# Antibody mutations at a helix and loop surface of a DUF3088 protein

The surface covered by the binder consisted of a short helix, the loops on either side of it and a neighbouring patch of strand. It offered several glutamates and an arginine for polar pairing, with prolines, a valine and an alanine for nonpolar packing. The target was a DUF3088 domain-containing protein from Verrucomicrobiota, and the binder was an antibody Fv.

Target sequence: MNRDHLYIIKSGFQHEGHGPYYCPGCAEMVGLLEFYPELKEHVEIHWVDFARPRPELVELLGAENQSCPVLVLAAAPANLPSGLIIHSAHGRSFIEGTREIGLYLAHVRGTGRPFPP

Starting Fv: VH: DVQLQESGPSLVKPSQTLSLTCSVTGDSMTSGSGSWIRKFPGNRLEYMGYVDRHDYTLYNPSLKSRISITRDTSKNQYYLDLNSVTTEDTATYYCANADLEYWGQGTLVTVSA VL: DIVLTQSPATLSVTPGNSVSLSCRASQSVKTFLHWYQQKSHESPRLLIKFASRLASGIPSRFSGSGSGTDFTLSINSVETEDFGMYFCQQLKGSTITFGGGTKLEIK

Co-folded model of the target and the binder:
Amino acid sequence: MNRDHLYIIKSGFQHEGHGPYYCPGCAEMVGLLEFYPELKEHVEIHWVDFARPRPELVELLGAENQSCPVLVLAAAPANLPSGLIIHSAHGRSFIEGTREIGLYLAHVRGTGRPFPP
Amino acid sequence: DVQLQESGPSLVKPSQTLSLTCSVTGDSMTSGSGSWIRKFPGNRLEYMGYVDRHDYTLYNPSLKSRISITRDTSKNQYYLDLNSVTTEDTATYYCANADLEYWGQGTLVTVSA
Amino acid sequence: DIVLTQSPATLSVTPGNSVSLSCRASQSVKTFLHWYQQKSHESPRLLIKFASRLASGIPSRFSGSGSGTDFTLSINSVETEDFGMYFCQQLKGSTITFGGGTKLEIK
């Protein structure tokens, strides 16, 4: 794997008989790649269905690690921002959460940072 | 080496709430996800649901109005509450990790007047 | 819900012979299917993950094959400790389901 793999939820899903919805955090990740198209040399997008189980993530990271957006790292990170949590499962390193992924990409790829909350 | 153990009552009256605890010991389950499965007389298995380490729950739709699965990370435990039980809820109840790789020994719960 | 139909319901075999157990899904589950063994008075034991991957600690006489809707669990040279119930389980659909089981018994 020579790129990081970003898993995001397909838009237009139904939940409890209501919809269509989209995942706001996932939409933000798509927007980031639009703002910084050079990220596509380092990040590959994978689309998953909203409903759980999300078997592609279960196979890759285990059933306890199905949250999206999630960035699965191509290699174990060598230089990490202070306070950023890197998870590990099934021999893979990964980052959960929209803001956390944005902070990581800003650090390692030199993009702008997510605006402070 | 992970071990799971169910605990709770073996007899529950109809209309009451069935409450079970799963205790996890051994290698780290501190990420804290876990599942409940039951086996009816006649060897039919039913997945009931799980709770993940972010407290997201997934419930079998057939149980959704009656089931609650929760967890307490500080005790390394998670819980099943099944409301308004009937004799049809008589089964052996198993807890397992989210991947269904490690299972408890099971506890038989009988629902009878 | 995705229905898993296992056949046969009961399979009688003499130890040393080989057997195959079938699991058929009502719609495609791709490779997202597991197999379990459950002996009398024991908890289910994971045998095969994702159609064909042998779980940790499981003897190589067990193997799985198939994708989509048709899956097979094979046991080469059945041993006396292999008798019991076998269940398939899918995780492709929004509700995890199990098959009805196959009982493997001594002939």

All structures and outcomes described here were computed, and no affinity was measured. Binder residues are marked HC (heavy chain) or LC (light chain), and unmarked residues belong to the target. Numbering runs sequentially along each chain and follows no antibody scheme. Each round was built on, and compared with, the best design so far, called the reference.

## CDR-H3, CDR-H2 and the light-chain hydrophobic contacts

Round 1 introduced HC Ser31Glu/Asp99Glu, and predicted binding was far weaker. HC Ser31 had only grazed Glu64, whereas HC Asp99 in CDR-H3 had packed against Gly62 and Ala63 and hydrogen-bonded to the Ala63 backbone. The variant could not be placed reliably on the target. A longer side chain may have spoiled that close fit, and an extra carboxylate near Glu64 may have added repulsion.

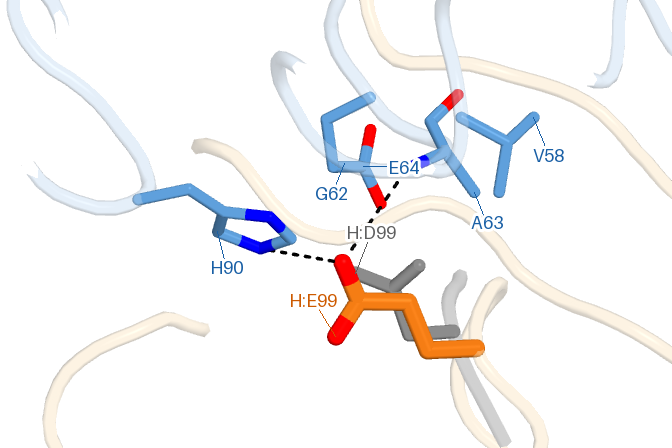
HC Asp99Glu near Gly62, Ala63 and Glu64, with the old side chain in gray, the new one in orange and target residues in blue. Only one of the repeated predictions is pictured each time, with dashes for its possible hydrogen bonds; the text goes by what most predictions agree on, which may be fewer bonds.

In round 2, HC Arg53Pro/Tyr56Arg with LC Leu91Met was predicted to bind much worse. In CDR-H2, HC Arg53 had hydrogen-bonded to Asn65 and formed a salt bridge with Glu96, and HC Tyr56 had lain against Arg52. LC Leu91 had covered Pro55 and Val58. No dependable complex emerged, but proline cannot make arginine's polar bonds, and a positive charge beside Arg52 could have been repelled.

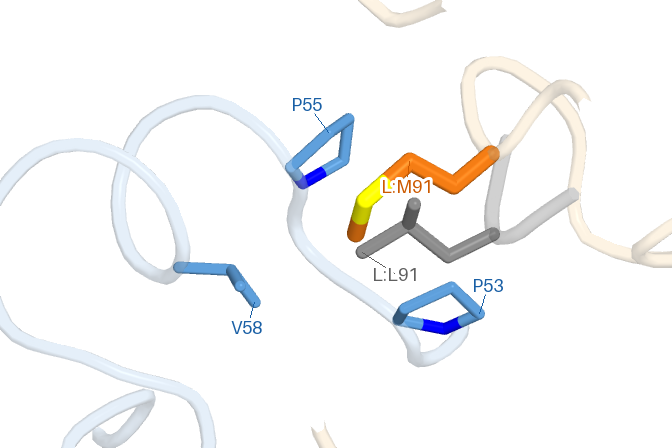
LC Leu91Met beside Pro53, Pro55 and Val58.

HC Arg53Phe/Asp99Tyr, in round 3, came out far behind in the prediction. Aromatic rings replaced the charged groups that had bonded to Asn65, Glu96 and the Ala63 backbone. The binding mode was uncertain, and either the lost bonds or the added bulk could have been responsible.

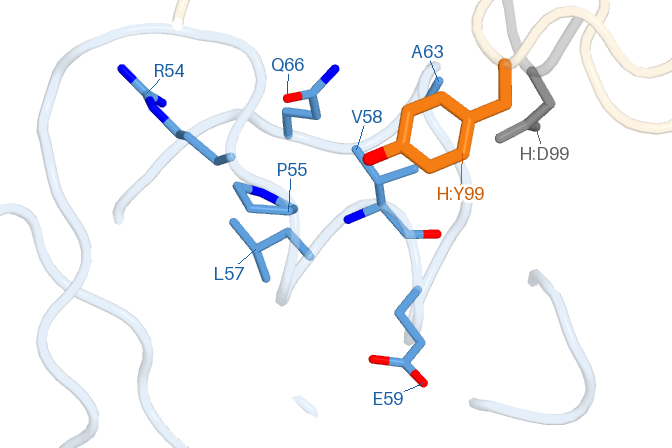
HC Asp99Tyr near Val58, Glu59 and Ala63, with the variant laid onto the reference pose.

Round 4 combined HC Asp99Arg with LC Phe50Lys, and predicted binding was greatly reduced. Positive charge might seem suited to this acidic surface, particularly as HC Asp99 lay close to Glu64. However, the aspartate had fitted against the loop backbone, and LC Phe50 had packed on Val58 and Glu59. Long, flexible side chains may have been poor substitutes, although no reliable structure was available to show this.

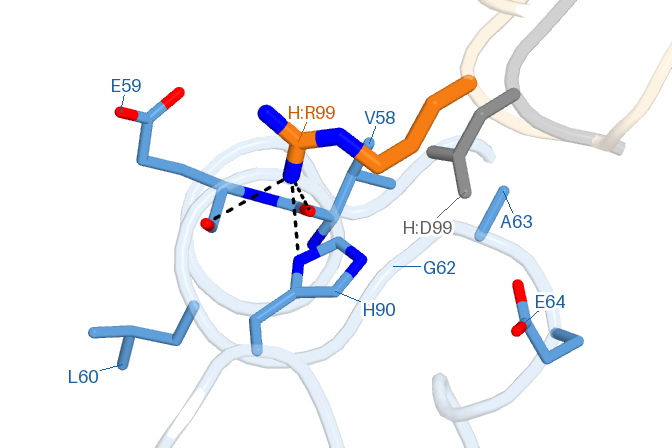
HC Asp99Arg near Gly62, Ala63 and Glu64.

With HC Tyr56Phe and LC Phe50Leu/Ile96Ser in round 5, the Fv was predicted to bind far more weakly. The original residues had rested on Arg52, on Val58 and Glu59, and on Pro53, respectively. Every replacement was smaller, so a cumulative loss of packing was plausible, but the variant's position on the target remained unresolved.

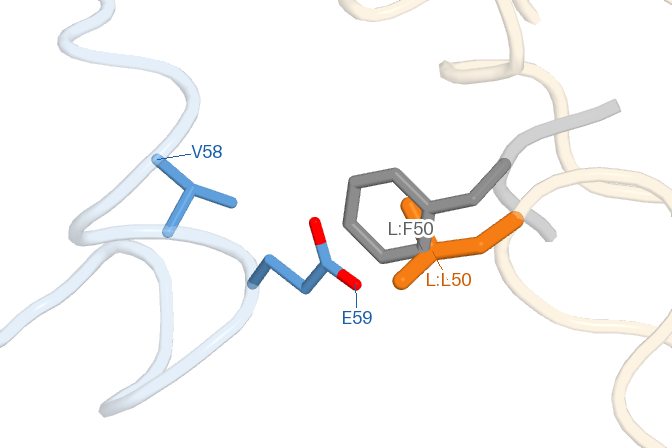
LC Phe50Leu beside Val58 and Glu59.

## The Glu64 loop and the adjacent helix

Round 6 paired HC Arg53Trp with LC Arg53Ile, and predicted binding was weaker. The tryptophan packed on Glu64 and hydrogen-bonded to its backbone, but the links to Asn65 and Glu96 disappeared. The isoleucine made no lasting contact, whereas LC Arg53 had formed a salt bridge with Glu59. HC Ser33 gained a hydrogen bond to Glu64, and HC Asp99 no longer crowded that charge, yet these gains apparently did not offset two lost salt bridges. The starting Fv remained the reference.

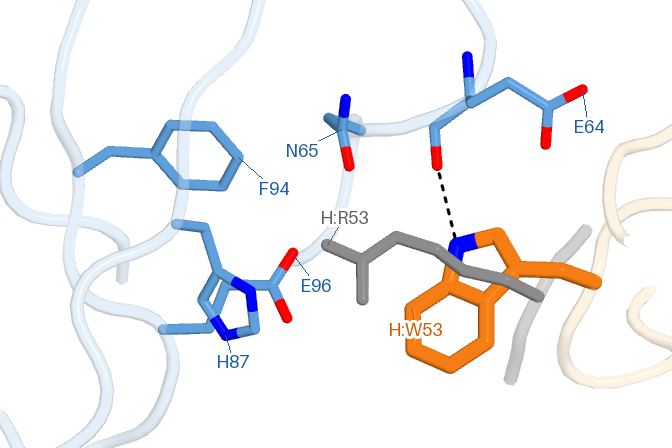
HC Arg53Trp among Glu64, Asn65 and Glu96.

In round 7, HC Ala98Val with LC Phe32Tyr was predicted to bind more tightly, and it became the reference. The larger valine kept the contact with Ala63 and also reached Glu64. Around it, HC Thr30 packed on Glu64, HC Ser33 exchanged packing for a hydrogen bond to that residue, and the HC Arg53 backbone bonded to it too. The like-charge approach of HC Asp99 was relieved. LC Tyr32 stayed on Pro55 but left Glu56. A closer fit around Glu64 was the likely benefit, although neither mutation was tested alone.

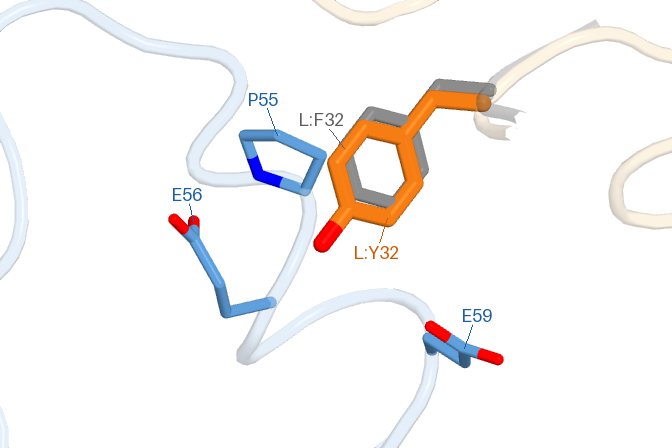
LC Phe32Tyr beside Pro55, Glu56 and Glu59.

LC Tyr32Gly/Leu91Ile followed in round 8, and predicted binding was much weaker. Glycine removed the ring that had covered Pro55, and isoleucine altered the branching of the side chain against Val58. No trustworthy pose was obtained, but both changes could have loosened the packing along the helix.

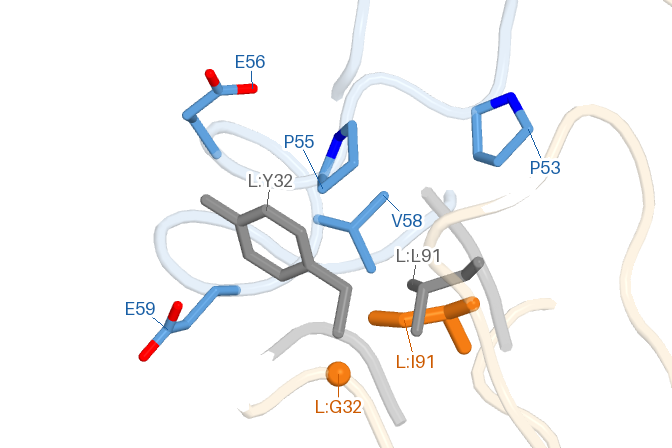
LC Tyr32Gly/Leu91Ile near Pro55 and Val58.

## The Glu96 patch and the rim around Glu59

Round 9 introduced HC His54Lys with LC Ser94Gly, and predicted binding was improved. The histidine had hydrogen-bonded to Glu96, whereas the longer, charged lysine formed a salt bridge with it and a hydrogen bond to Ser67. LC position 94 only brushed Ala51, Arg52 and Pro53 in either form, making the lysine the more evident explanation, though it was not isolated. HC Thr30 lost its packing on Glu64, and framework HC Lys64 lost a salt bridge to Glu16. Both mutations were carried forward.

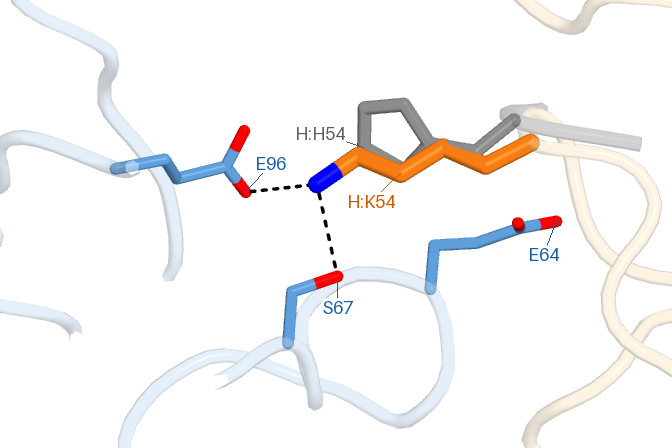
HC His54Lys near Glu64, Ser67 and Glu96.

After HC Ser31Lys/Glu101Asp in round 10, predicted binding was essentially unchanged. Neither position touched the target consistently, before or after. HC Thr30 returned to Glu64, HC Arg53 gained a hydrogen bond to the Glu64 backbone, and HC Asp52 no longer lay close to that like charge. These shifts brought no clear benefit, and the pair was not kept.

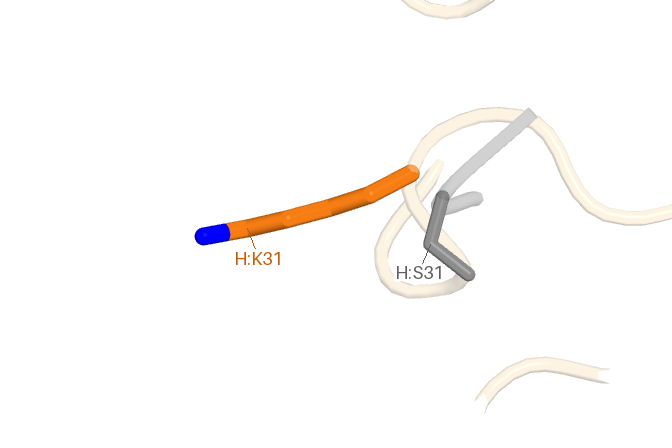
HC Ser31Lys, with no target residue close enough to be drawn.

In round 11, HC Ser31Lys with LC Thr31His/Lys92Gly came out ahead in the prediction and became the reference. LC Thr31 had made no regular contact, but the larger, polar histidine packed on Glu59 and hydrogen-bonded to it. Neighbouring LC Tyr32 now packed on Glu59 as well. HC Lys31 stayed clear of the target, and LC position 92 still only grazed Pro55. The heavy-chain shifts repeated those of round 10, which pointed to the two light-chain mutations, with the histidine providing the visible new contacts.

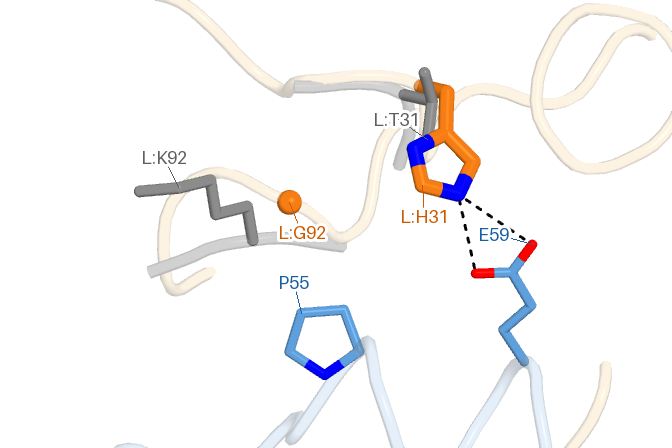
LC Thr31His/Lys92Gly near Pro55 and Glu59.

LC Arg53Thr/Ala55Glu, in round 12, was predicted to bind about as well as the reference and was not adopted. By then LC Arg53 made only marginal contact with Glu59, so there was probably little to lose. Neither new side chain engaged the target.

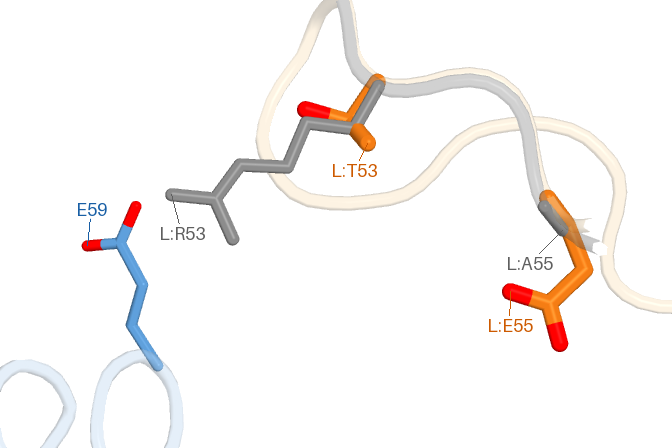
LC Arg53Thr/Ala55Glu, shown with Glu59.

## The heavy-chain polar network

Round 13 combined HC Arg53Tyr with LC Gly94Glu/Ile96Leu, and predicted binding was sharply reduced. HC Arg53 had linked Glu64, Asn65 and Glu96. The tyrosine instead packed on Arg52 and Ser67 and hydrogen-bonded to the latter. LC Leu96 preserved the contact with Pro53, LC Glu94 scarcely reached Ala51, and LC Tyr32 lost its packing on Glu59. Loss of the arginine's network seemed the likeliest cause.

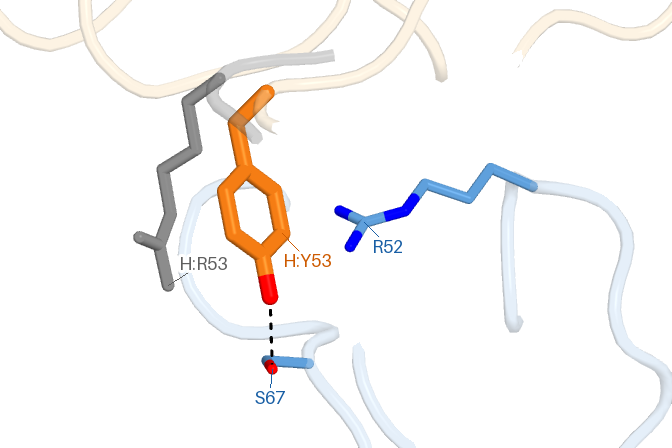
HC Arg53Tyr near Arg52 and Ser67, with the old binder laid onto the new pose.

In round 14, HC Asp52Lys/Asp99Tyr with LC Tyr32Val was predicted to bind far worse. Lysine reversed the charge that had paired with Arg52, tyrosine displaced the small residue against Gly62 and Ala63, and valine removed the ring on Pro55 and Glu59. With no credible complex modelled, these possible costs could not be separated.

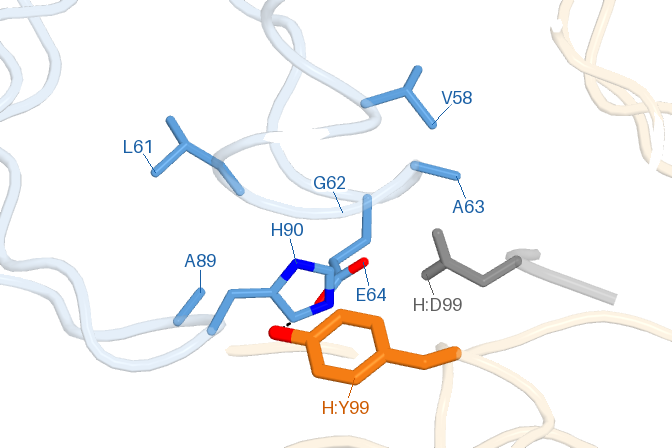
HC Asp99Tyr near Gly62, Ala63 and Glu64.

HC Ser33Lys/Arg53Asn with LC Thr95Leu, in round 15, came out behind in the prediction. HC Lys33 replaced the serine's hydrogen bond to Glu64 with packing and a salt bridge. However, the short, neutral HC Asn53 hardly reached Glu64 and made no bonds to Asn65 or Glu96. HC Thr30 left Glu64, HC Lys54 lost its bond to Ser67, and LC position 95 lost a faint contact with Pro53. The new salt bridge apparently could not compensate.

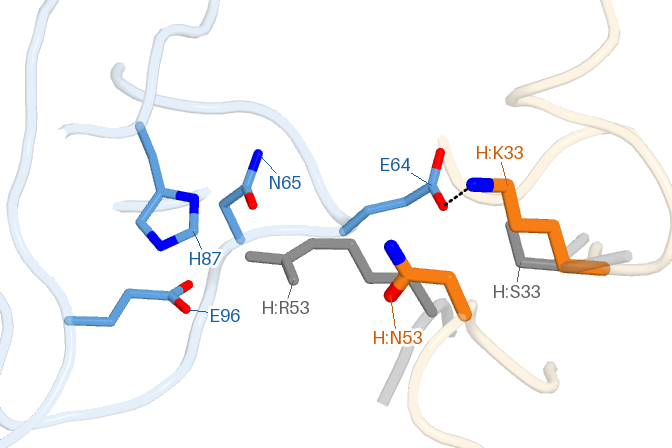
HC Ser33Lys/Arg53Asn near Glu64, Asn65 and Glu96.

## The resulting interface

The best design was that of round 11, carrying HC Ser31Lys/His54Lys/Ala98Val and LC Thr31His/Phe32Tyr/Lys92Gly/Ser94Gly. Its predicted binding was far stronger than that of the starting Fv, and its interface was modelled with confidence.

Final Fv: VH: DVQLQESGPSLVKPSQTLSLTCSVTGDSMTKGSGSWIRKFPGNRLEYMGYVDRKDYTLYNPSLKSRISITRDTSKNQYYLDLNSVTTEDTATYYCANVDLEYWGQGTLVTVSA VL: DIVLTQSPATLSVTPGNSVSLSCRASQSVKHYLHWYQQKSHESPRLLIKFASRLASGIPSRFSGSGSGTDFTLSINSVETEDFGMYFCQQLGGGTITFGGGTKLEIK

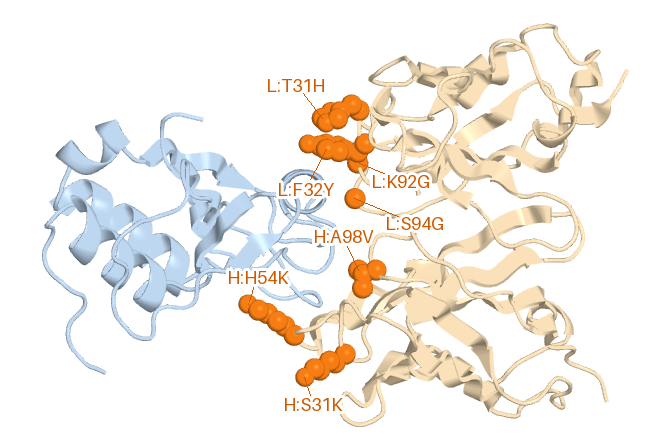
The whole final complex, with the target in pale blue, the binder in pale orange and side chains that differ from the start as orange spheres.

The predictions favored long, positive side chains at HC 53 and 54, where arginine and lysine shared Glu96 and reached into the loop from Glu64 to Ser67. Around Ala63 and Glu64, they favored compact residues: HC Thr30, HC Ser33, HC Val98 and HC Asp99. Arg52 was met by an opposite charge, HC Asp52, with packing from HC Tyr56 and HC Leu58, while HC Tyr50 hydrogen-bonded to Gln66. Along the helix and the preceding Pro53, the preferred cover was aromatic at LC 32 and 50 and aliphatic at LC 91 and 96, with LC His31 bonding to Glu59.

Since mutations always came in groups, these preferences remain inferences. The predictions argued most consistently against replacing HC Arg53 or enlarging HC Asp99, and also against shrinking the light-chain rings or placing positive charge beside Arg52. Extra positive charge alone was not enough for this acidic surface, which favored side chains that reached a partner while preserving the surrounding fit.